# Reshaping a nanobody against ATP synthase subunit epsilon

A tyrosine, flanked by a proline and a valine, marks the start of a strand in the epsilon subunit of F0F1 ATP synthase from an Omnitrophica bacterium. This strand, its neighbors and nearby loops form the site our nanobody faces. All structures and binding outcomes here are computed, and none has been checked by experiment.

Target: MEPFYELKVLTPKGAVYAGQVIHALVPAEDGFIGVLANHAPYVSSSSGGRFEVRERNDHLIKFRAGAGFFEVANNQATFFTQTWEPL

Starting nanobody: QVQLQESGGGLVQAGGSLRLSCAASGRTFSIRVMGWFRQAPGKEREFVATIIIPLGSTYYTDSVKGRFTISRDNAKNTVYLQMNSLKPDDTAVYYCAARKRLSGPLTDPDKYDYWGQGTQVTVSS

A model of the two together, with the target as the first chain:
């Protein structure tokens, strides 16, 4: 079984995504980053854009995210954003 | 142009507690991350704890989780490290560190621009 982490996406209106993911493609400050399980503690601002998640069941889901912040540590990741739309 | 000054170190028996303070002064308005590192004799400086100022999020190295708490007083530009249940292995010089850039790895000392002089913490058996 592939390692996983918990991902939440929060907007001012509340949580809009929560799931167990094996990978996320995140629009970070210096470009896109791929985030796997056991990622070192990391934070980034984000201008928004494409955000993709691959869940434990291997489903790929794509979103368009607004600007915000991403943080990950201890297999817990949170993306704070203003908008979150399925693609 | 940012100065960091640690205080609160000292000698304490195992199981005891200490609270370290780090006061930031100078051009502090754009500091985005502050944290604590420590260095024991003969070892490299290691990450202890960090706080991400705009988010309030905190992170800890595994060996201190549940025993140490980092916090910040926004009004005073001061960061604290509450150290409980101290062990002899916690003996080290503790350094406050800060950076203006928000984004990046949190545990790499090379990513921090400003450092205090250090405060000695000694935990006796």
């Amino acid at each position: 079984m592939e390692p996983f982490y918990e991902l939440k996406v929060l907007t001012p209106k509340g949580a809009v995504y929560a799931g167990q993911v094996i990978h996320a493609l995140v629009p970070a400050e210096d470009g896109f980053i791929g985030v796997l399980a056991n990622h070192a503690p990391y934070v980034s601002s984000s201008s928004g854009g494409r955000f993709e998640v691959r869940e434990r069941n291997d489903h790929l889901i794509k979103f368009r995210a607004g600007a915000g912040f991403f943080e990950v540590a201890n297999n817990q990741a949170t993306f704070f954003t203003q908008t979150w739309e399925p693609l | 142009q940012v100065q960091l000054q640690e205080s609160g170190g000292g000698l304490v028996q195992a199981g005891g507690s200490l609270r370290l303070s780090c006061a930031a002064s100078g051009r502090t308005f754009s500091i985005r991350v502050m944290g604590w590192f420590r260095q024991a004799p003969g070892k490299e400086r290691e990450f202890v704890a960090t706080i991400i100022i705009p988010l309030g999020s905190t992170y800890y190295t595994d060996s201190v989780k549940g025993r140490f708490t980092i916090s910040r007083d926004n009004a005073k530009n001061t960061v604290y490290l509450q150290m409980n249940s101290l062990k002899p292995d916690d003996t080290a010089v503790y350094y406050c560190a800060a950076r203006k850039r928000l984004s990046g790895p949190l545990t790499d000392p090379d990513k921090y621009d400003y450092w205090g002089q250090g405060t000695q913490v000694t935990v006796s058996s």

Numbering is sequential along each chain, without an antibody scheme. Every replacement is in the nanobody, and each variant is compared with the template, the best design so far.

At the outset, the nanobody's CDR3 loop runs along target residues Pro41 to Ser45. Its CDR2 loop meets target Val43, Phe69, Glu71 and Ala73, while framework Lys65 hydrogen-bonds to target Asn74.

## Leucine 102 to phenylalanine, proline 105 to valine, threonine 107 to aspartate

In CDR3, Leu102 rests on target Val43, Ser45 and Phe69, Pro105 on target Tyr42, and Thr107 on target Pro41. The modelled interface improves, and this variant becomes the template.

Phe102 adds target Ser44 to the leucine's partners, Val105 only grazes the target, and Asp107 stays against target Pro41. A broad ring plausibly covers the Val43–Phe69 patch better, though the three replacements share the credit.

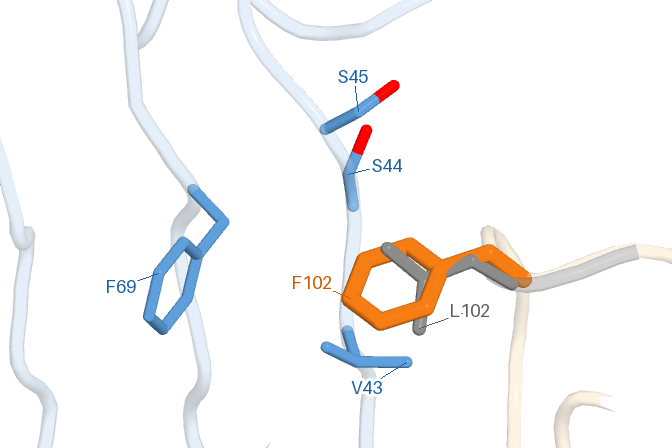
Leucine 102 to phenylalanine beside target Val43, Ser44, Ser45 and Phe69, with the old side chain gray, the new one orange and the target blue. Only one of the repeated predictions is pictured each time, with dashes for its possible hydrogen bonds; the text follows the consensus of the predictions, so the two can differ.

## Leucine 55 to glutamate, serine 103 to valine, glycine 104 to leucine

CDR2's Leu55 touches target Phe69. Ser103 hydrogen-bonds to target Glu29, Ser44 and the Ser45 backbone, and Gly104 pairs backbone to backbone with target Val43.

This combination is predicted to weaken binding greatly, and no reliable pose emerges. Lost hydrogen bonds, crowding at the strand or charge beside an aromatic ring could each contribute.

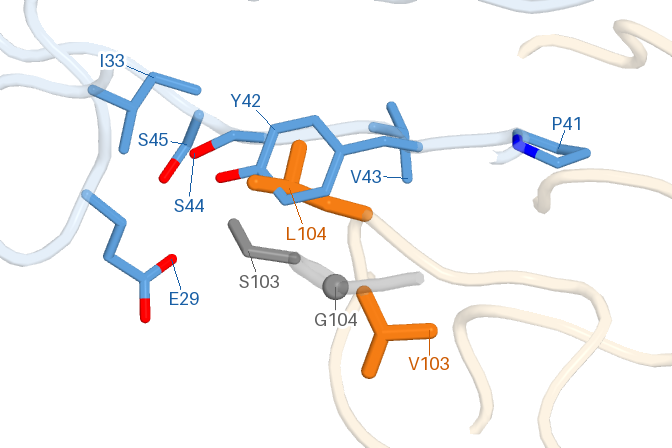
Serine 103 to valine and glycine 104 to leucine, overlaid on the template's pose near target Glu29, Val43 and Ser44.

## Serine 103 to isoleucine

Here only Ser103 changes, the residue linking target Glu29 and Ser44. The modelled interface deteriorates sharply, leaving the nanobody's placement uncertain. Isoleucine is bulkier and has no hydroxyl, so this polar niche probably needs a small hydrogen-bonding side chain.

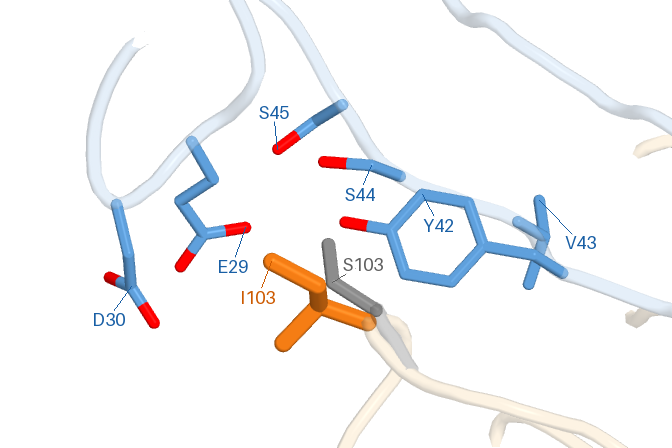
Serine 103 to isoleucine near target Glu29, Ser44 and Ser45.

## Proline 54 to isoleucine, lysine 100 to serine, valine 105 to leucine, aspartate 110 to asparagine

Val105 brushes target Ala40, Pro41 and Tyr42, while CDR2's Pro54 and CDR3's Lys100 and Asp110 have no lasting target contact. The set is predicted to strengthen binding, and all four enter the template.

Leu105 now lies against target Tyr42, and the others remain out of contact. Leucine's longer reach is a plausible cause, but indirect effects on loop shape cannot be excluded.

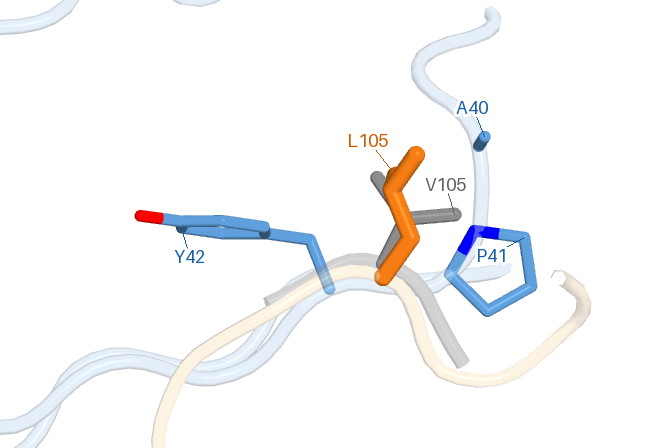
Valine 105 to leucine beside target Ala40, Pro41 and Tyr42.

## Tyrosine 59 to phenylalanine, arginine 99 to tyrosine, leucine 106 to isoleucine

CDR2's Tyr59 hydrogen-bonds to target Glu71 and leans on Ala73. In CDR3, Arg99 skims target Val43, while Leu106 covers target Pro41, Tyr42 and Val43 and forms a backbone hydrogen bond with Pro41.

The modelled interface deteriorates severely, with no dependable pose. Removing the Tyr59 hydroxyl may matter, as may branching closer to the backbone at 106.

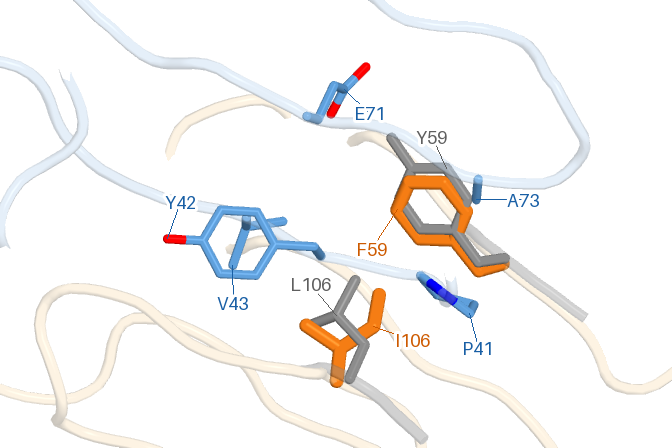
Leucine 106 to isoleucine and tyrosine 59 to phenylalanine near target Pro41, Val43, Glu71 and Ala73.

## Leucine 106 to tyrosine

Leu106, seated on target Pro41 to Val43, now changes alone. The replacement is predicted to weaken binding substantially.

Yet Tyr106 keeps the same partners and backbone bond, while Ile54 gains contact with target Phe69 and Leu105 with target Ala40. The contacts do not explain the loss, though the ring may fit less comfortably than leucine.

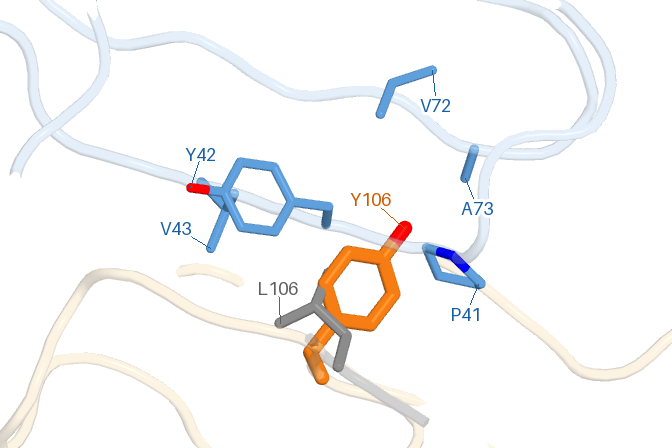
Leucine 106 to tyrosine among target Pro41, Tyr42, Val43, Val72 and Ala73.

## Leucine 55 to tryptophan, phenylalanine 102 to methionine, leucine 106 to isoleucine

Leu55 touches target Phe69 and Phe80, Phe102 spans target Val43 to Ser45 and Phe69, and Leu106 covers target Pro41 to Val43. The modelled interface deteriorates markedly.

Trp55 and Met102 retain only target Phe69, and Ile106 loses target Tyr42. All three remain hydrophobic, which suggests that shape matters as well.

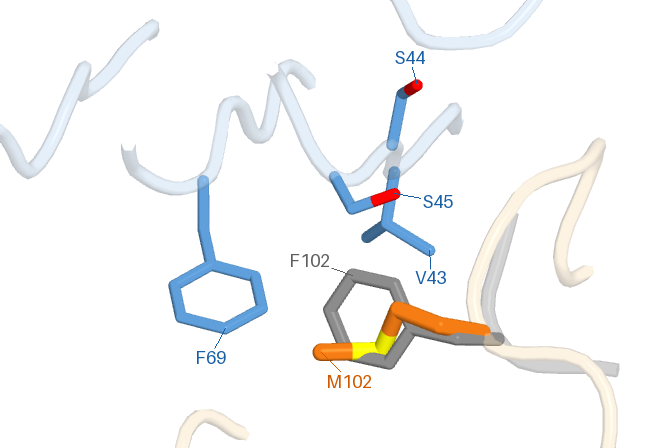
Phenylalanine 102 to methionine beside target Val43, Ser44, Ser45 and Phe69.

## Isoleucine 52 to valine

Ile52, in CDR2, presses against target Val43. Shortening it is predicted to strengthen binding, and Val52 joins the template.

The valine makes only glancing contact with target Val43, so added packing is not the explanation. It may leave room for neighboring residues to settle.

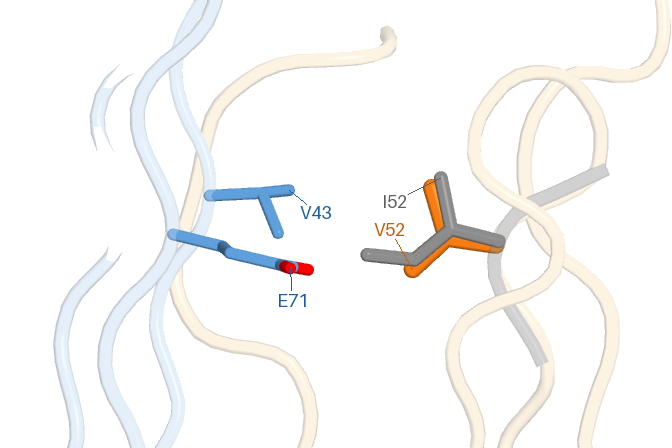
Isoleucine 52 to valine near target Val43 and Glu71.

## Valine 52 to tyrosine, serine 57 to isoleucine, leucine 105 to proline, leucine 106 to tyrosine

Val52 grazes target Val43, and CDR2's Ser57 hydrogen-bonds to target Glu71. Leu105 meets target Tyr42, with Leu106 alongside on Pro41 to Val43.

Predicted binding weakens drastically, and the pose is unresolved. Tyr106 was already costly alone, and Ile57 has no hydroxyl to offer target Glu71.

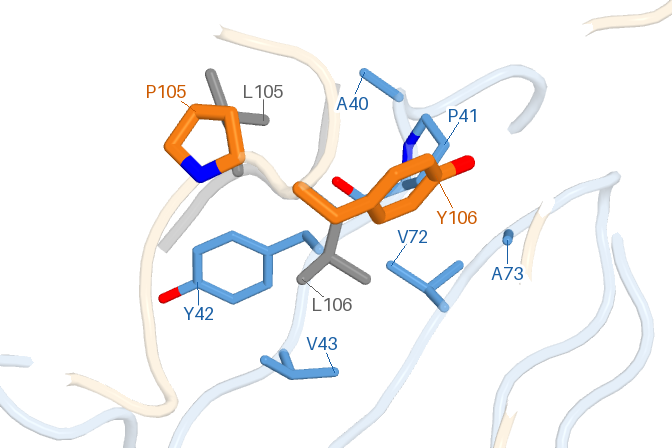
Leucine 106 to tyrosine and leucine 105 to proline, overlaid on the template's pose near target Pro41, Tyr42 and Val43.

## Phenylalanine 29 to serine, glycine 56 to aspartate, proline 109 to glutamate

These residues, in CDR1, CDR2 and CDR3 respectively, make no persistent target contact. The modelled interface is essentially unchanged, so the template stays. The new side chains also remain clear of the target, which probably explains the tolerance.

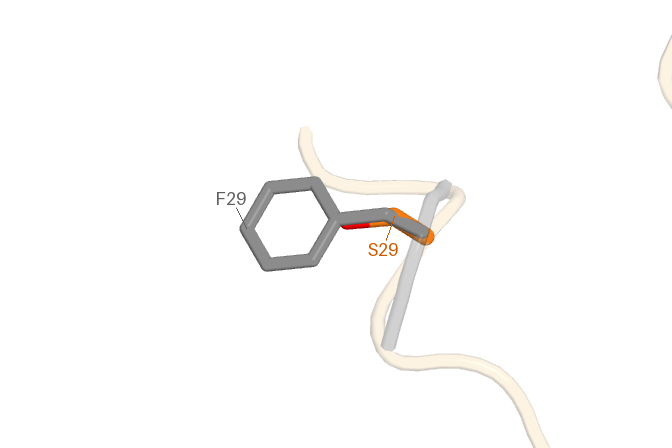
Phenylalanine 29 to serine, with no target residue close enough to draw.

## Leucine 55 to aspartate, serine 57 to threonine, phenylalanine 102 to serine, glycine 104 to serine

Leu55 now touches target Phe69, Glu71 and Phe80, and Ser57 bonds to Glu71. Phe102 covers the target's Val43–Phe69 patch, and Gly104 pairs with Val43.

The modelled interface deteriorates heavily, and no trustworthy arrangement is found. Small polar residues at 55 and 102 probably strip the hydrophobic cover from target Phe69.

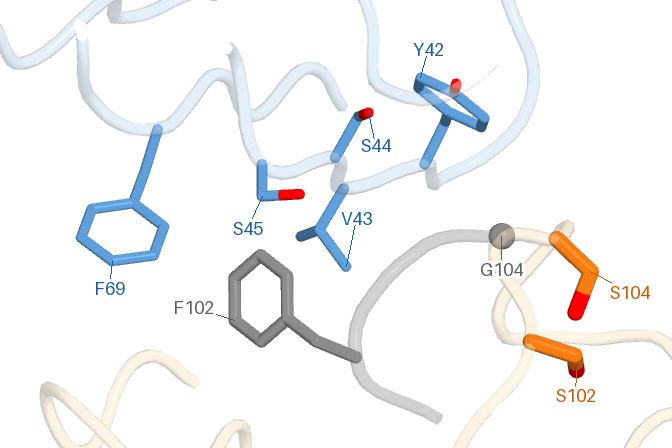
Phenylalanine 102 to serine and glycine 104 to serine, overlaid on the template's pose near target Val43, Ser44 and Phe69.

## Leucine 106 to asparagine

Leu106 contacts target Pro41, Tyr42 and Val43. Its polar counterpart is predicted to weaken binding by a wide margin.

Asn106 keeps its packing and backbone bond with target Pro41 but loses Tyr42 and Val43, while Tyr59 gains contact with Pro41. Taken with the tyrosine result, this suggests a need for leucine's nonpolar character and its shape.

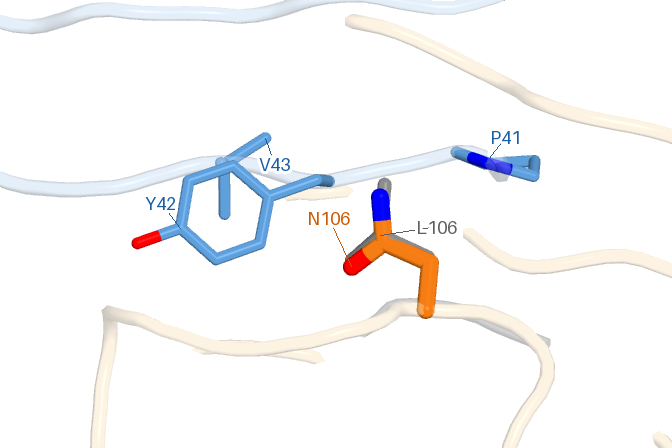
Leucine 106 to asparagine beside target Pro41, Tyr42 and Val43.

## Leucine 55 to arginine, serine 57 to arginine, phenylalanine 102 to methionine, glycine 104 to lysine

Leu55 and Phe102 share target Phe69, Ser57 bonds to target Glu71, and Gly104 lies along target Val43. A large loss of binding is predicted, with no settled pose. Positive charge might seem suited to the target's glutamates, but these long side chains probably crowd places held by serine and glycine.

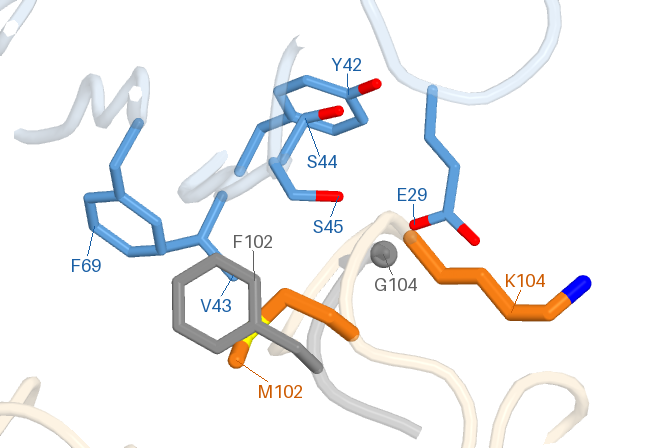
Phenylalanine 102 to methionine and glycine 104 to lysine near target Glu29, Val43, Ser44 and Phe69.

## Leucine 55 to valine, serine 57 to asparagine, serine 103 to glutamine, glycine 104 to arginine

Leu55 and Ser57 meet the target around Glu71, while Ser103 and Gly104 hydrogen-bond along target Val43 to Ser45. The modelled interface deteriorates badly, and the binding mode is uncertain. Asparagine and glutamine can still form hydrogen bonds, but may be too long here, and Arg104 may obstruct backbone pairing.

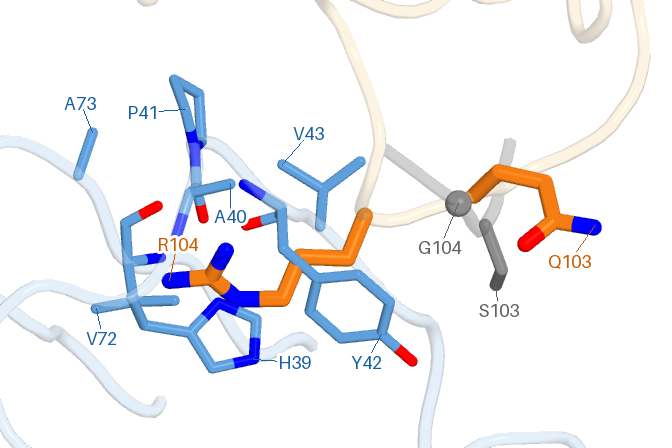
Serine 103 to glutamine and glycine 104 to arginine, overlaid on the template's pose near target Pro41, Tyr42 and Val43.

## Phenylalanine 29 to serine

The nanobody's Phe29, which has no stable target contact, changes by itself. Predicted binding holds about level, and the replacement is not kept. Ser29 likewise stays away from the interface.

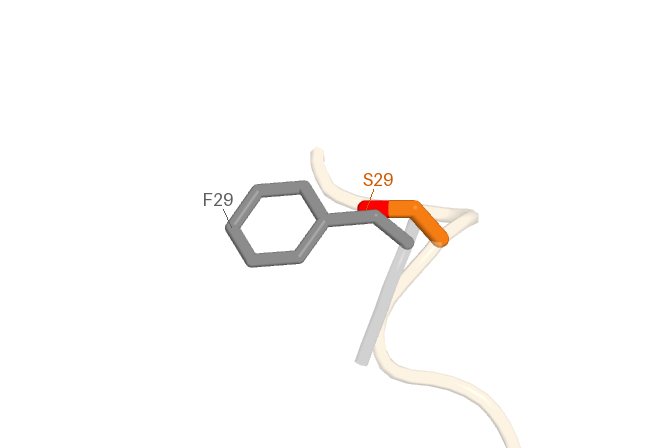
Phenylalanine 29 to serine, too far from the target for any of its residues to appear.

## Serine 57 to histidine, tyrosine 59 to lysine, phenylalanine 102 to tyrosine, leucine 106 to tyrosine

Ser57 and Tyr59 both bond to target Glu71, while Phe102 and Leu106 flank target Val43. The variant is predicted to weaken binding greatly and cannot be placed reliably. Tyr106 could suffice to explain this, so little can be inferred about the others.

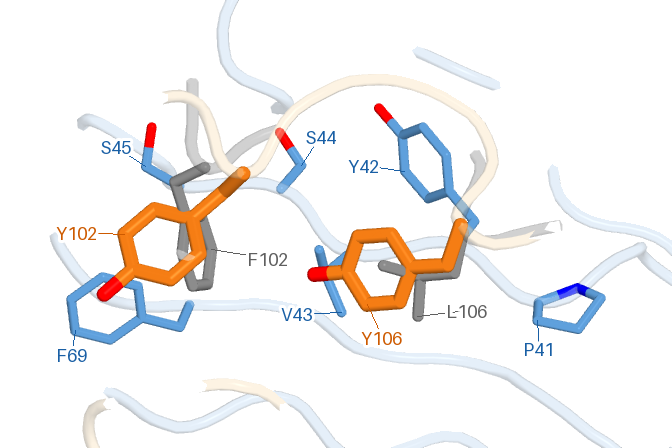
Phenylalanine 102 to tyrosine and leucine 106 to tyrosine, overlaid on the template's pose near target Pro41, Val43 and Phe69.

## Aspartate 107 to glutamate

Asp107 lightly touches target Ala40 and Pro41. The modelled interface stays much the same, and the template keeps aspartate. Glu107 lies more fully against target Pro41, but this peripheral contact apparently adds little.

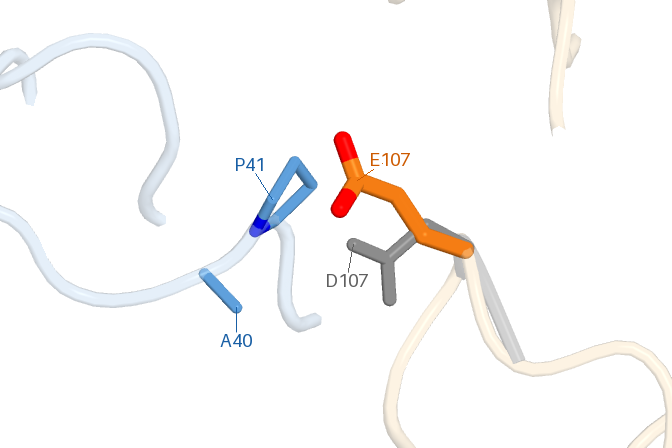
Aspartate 107 to glutamate beside target Ala40 and Pro41.

## Valine 52 to tyrosine, leucine 55 to glutamate, tyrosine 59 to glutamate

Val52 skims target Val43, Leu55 touches target Phe69, Glu71 and Phe80, and Tyr59 meets target Glu71 and Ala73. The modelled interface deteriorates steeply, with no credible pose. The new glutamates may repel target Glu71, and Tyr52 may crowd the interface.

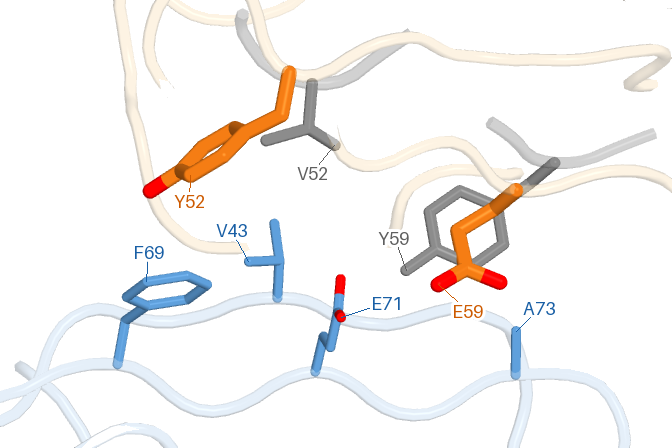
Tyrosine 59 to glutamate and valine 52 to tyrosine near target Val43, Phe69, Glu71 and Ala73.

## What the target asks of a binder

The best design carries Val52, Ile54, Ser100, Phe102, Leu105, Asp107 and Asn110. Its interface is confidently modelled, and it is predicted to bind far better than the starting nanobody.

Final nanobody: QVQLQESGGGLVQAGGSLRLSCAASGRTFSIRVMGWFRQAPGKEREFVATIVIILGSTYYTDSVKGRFTISRDNAKNTVYLQMNSLKPDDTAVYYCAARSRFSGLLDDPNKYDYWGQGTQVTVSS

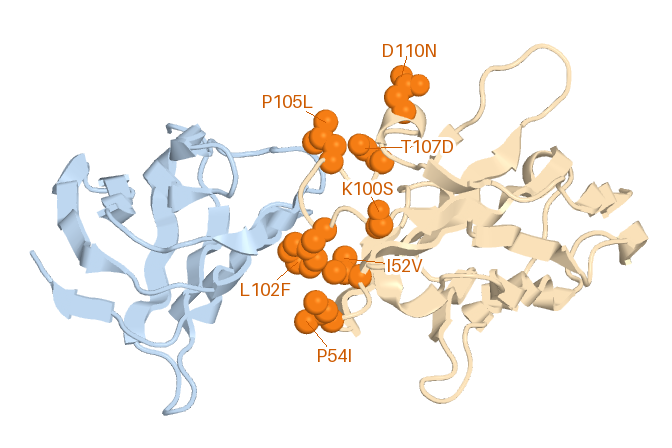
The final complex, with the target pale blue, the nanobody pale orange and side chains that differ from the start shown as orange spheres.

The predictions favor a CDR3 that follows the target strand closely, with backbone hydrogen bonds from Gly104 and Leu106. Single replacements give the firmest support to a small polar serine at 103, facing target Glu29 and Ser44, leucine at 106 across target Pro41 to Val43, and a compact valine at 52. Phe102 over target Val43 and Phe69, and Leu105 on target Tyr42, are favored as members of groups.

Around this core, the final model has Leu55 against target Phe69 and Phe80, Ser57 and Tyr59 bonded to target Glu71, and Lys65 bonded to target Asn74. Arg101, never replaced, forms salt bridges with target Glu29 and Asp30.

The predictions disfavor isoleucine at 103 and tyrosine or asparagine at 106. They also argue against side chains at 104, charge at 55 and loss of the hydroxyls facing target Glu71, although those changes appear only in combinations. Nanobody positions 29, 56, 107 and 109 tolerate the replacements tried, with no clear predicted gain.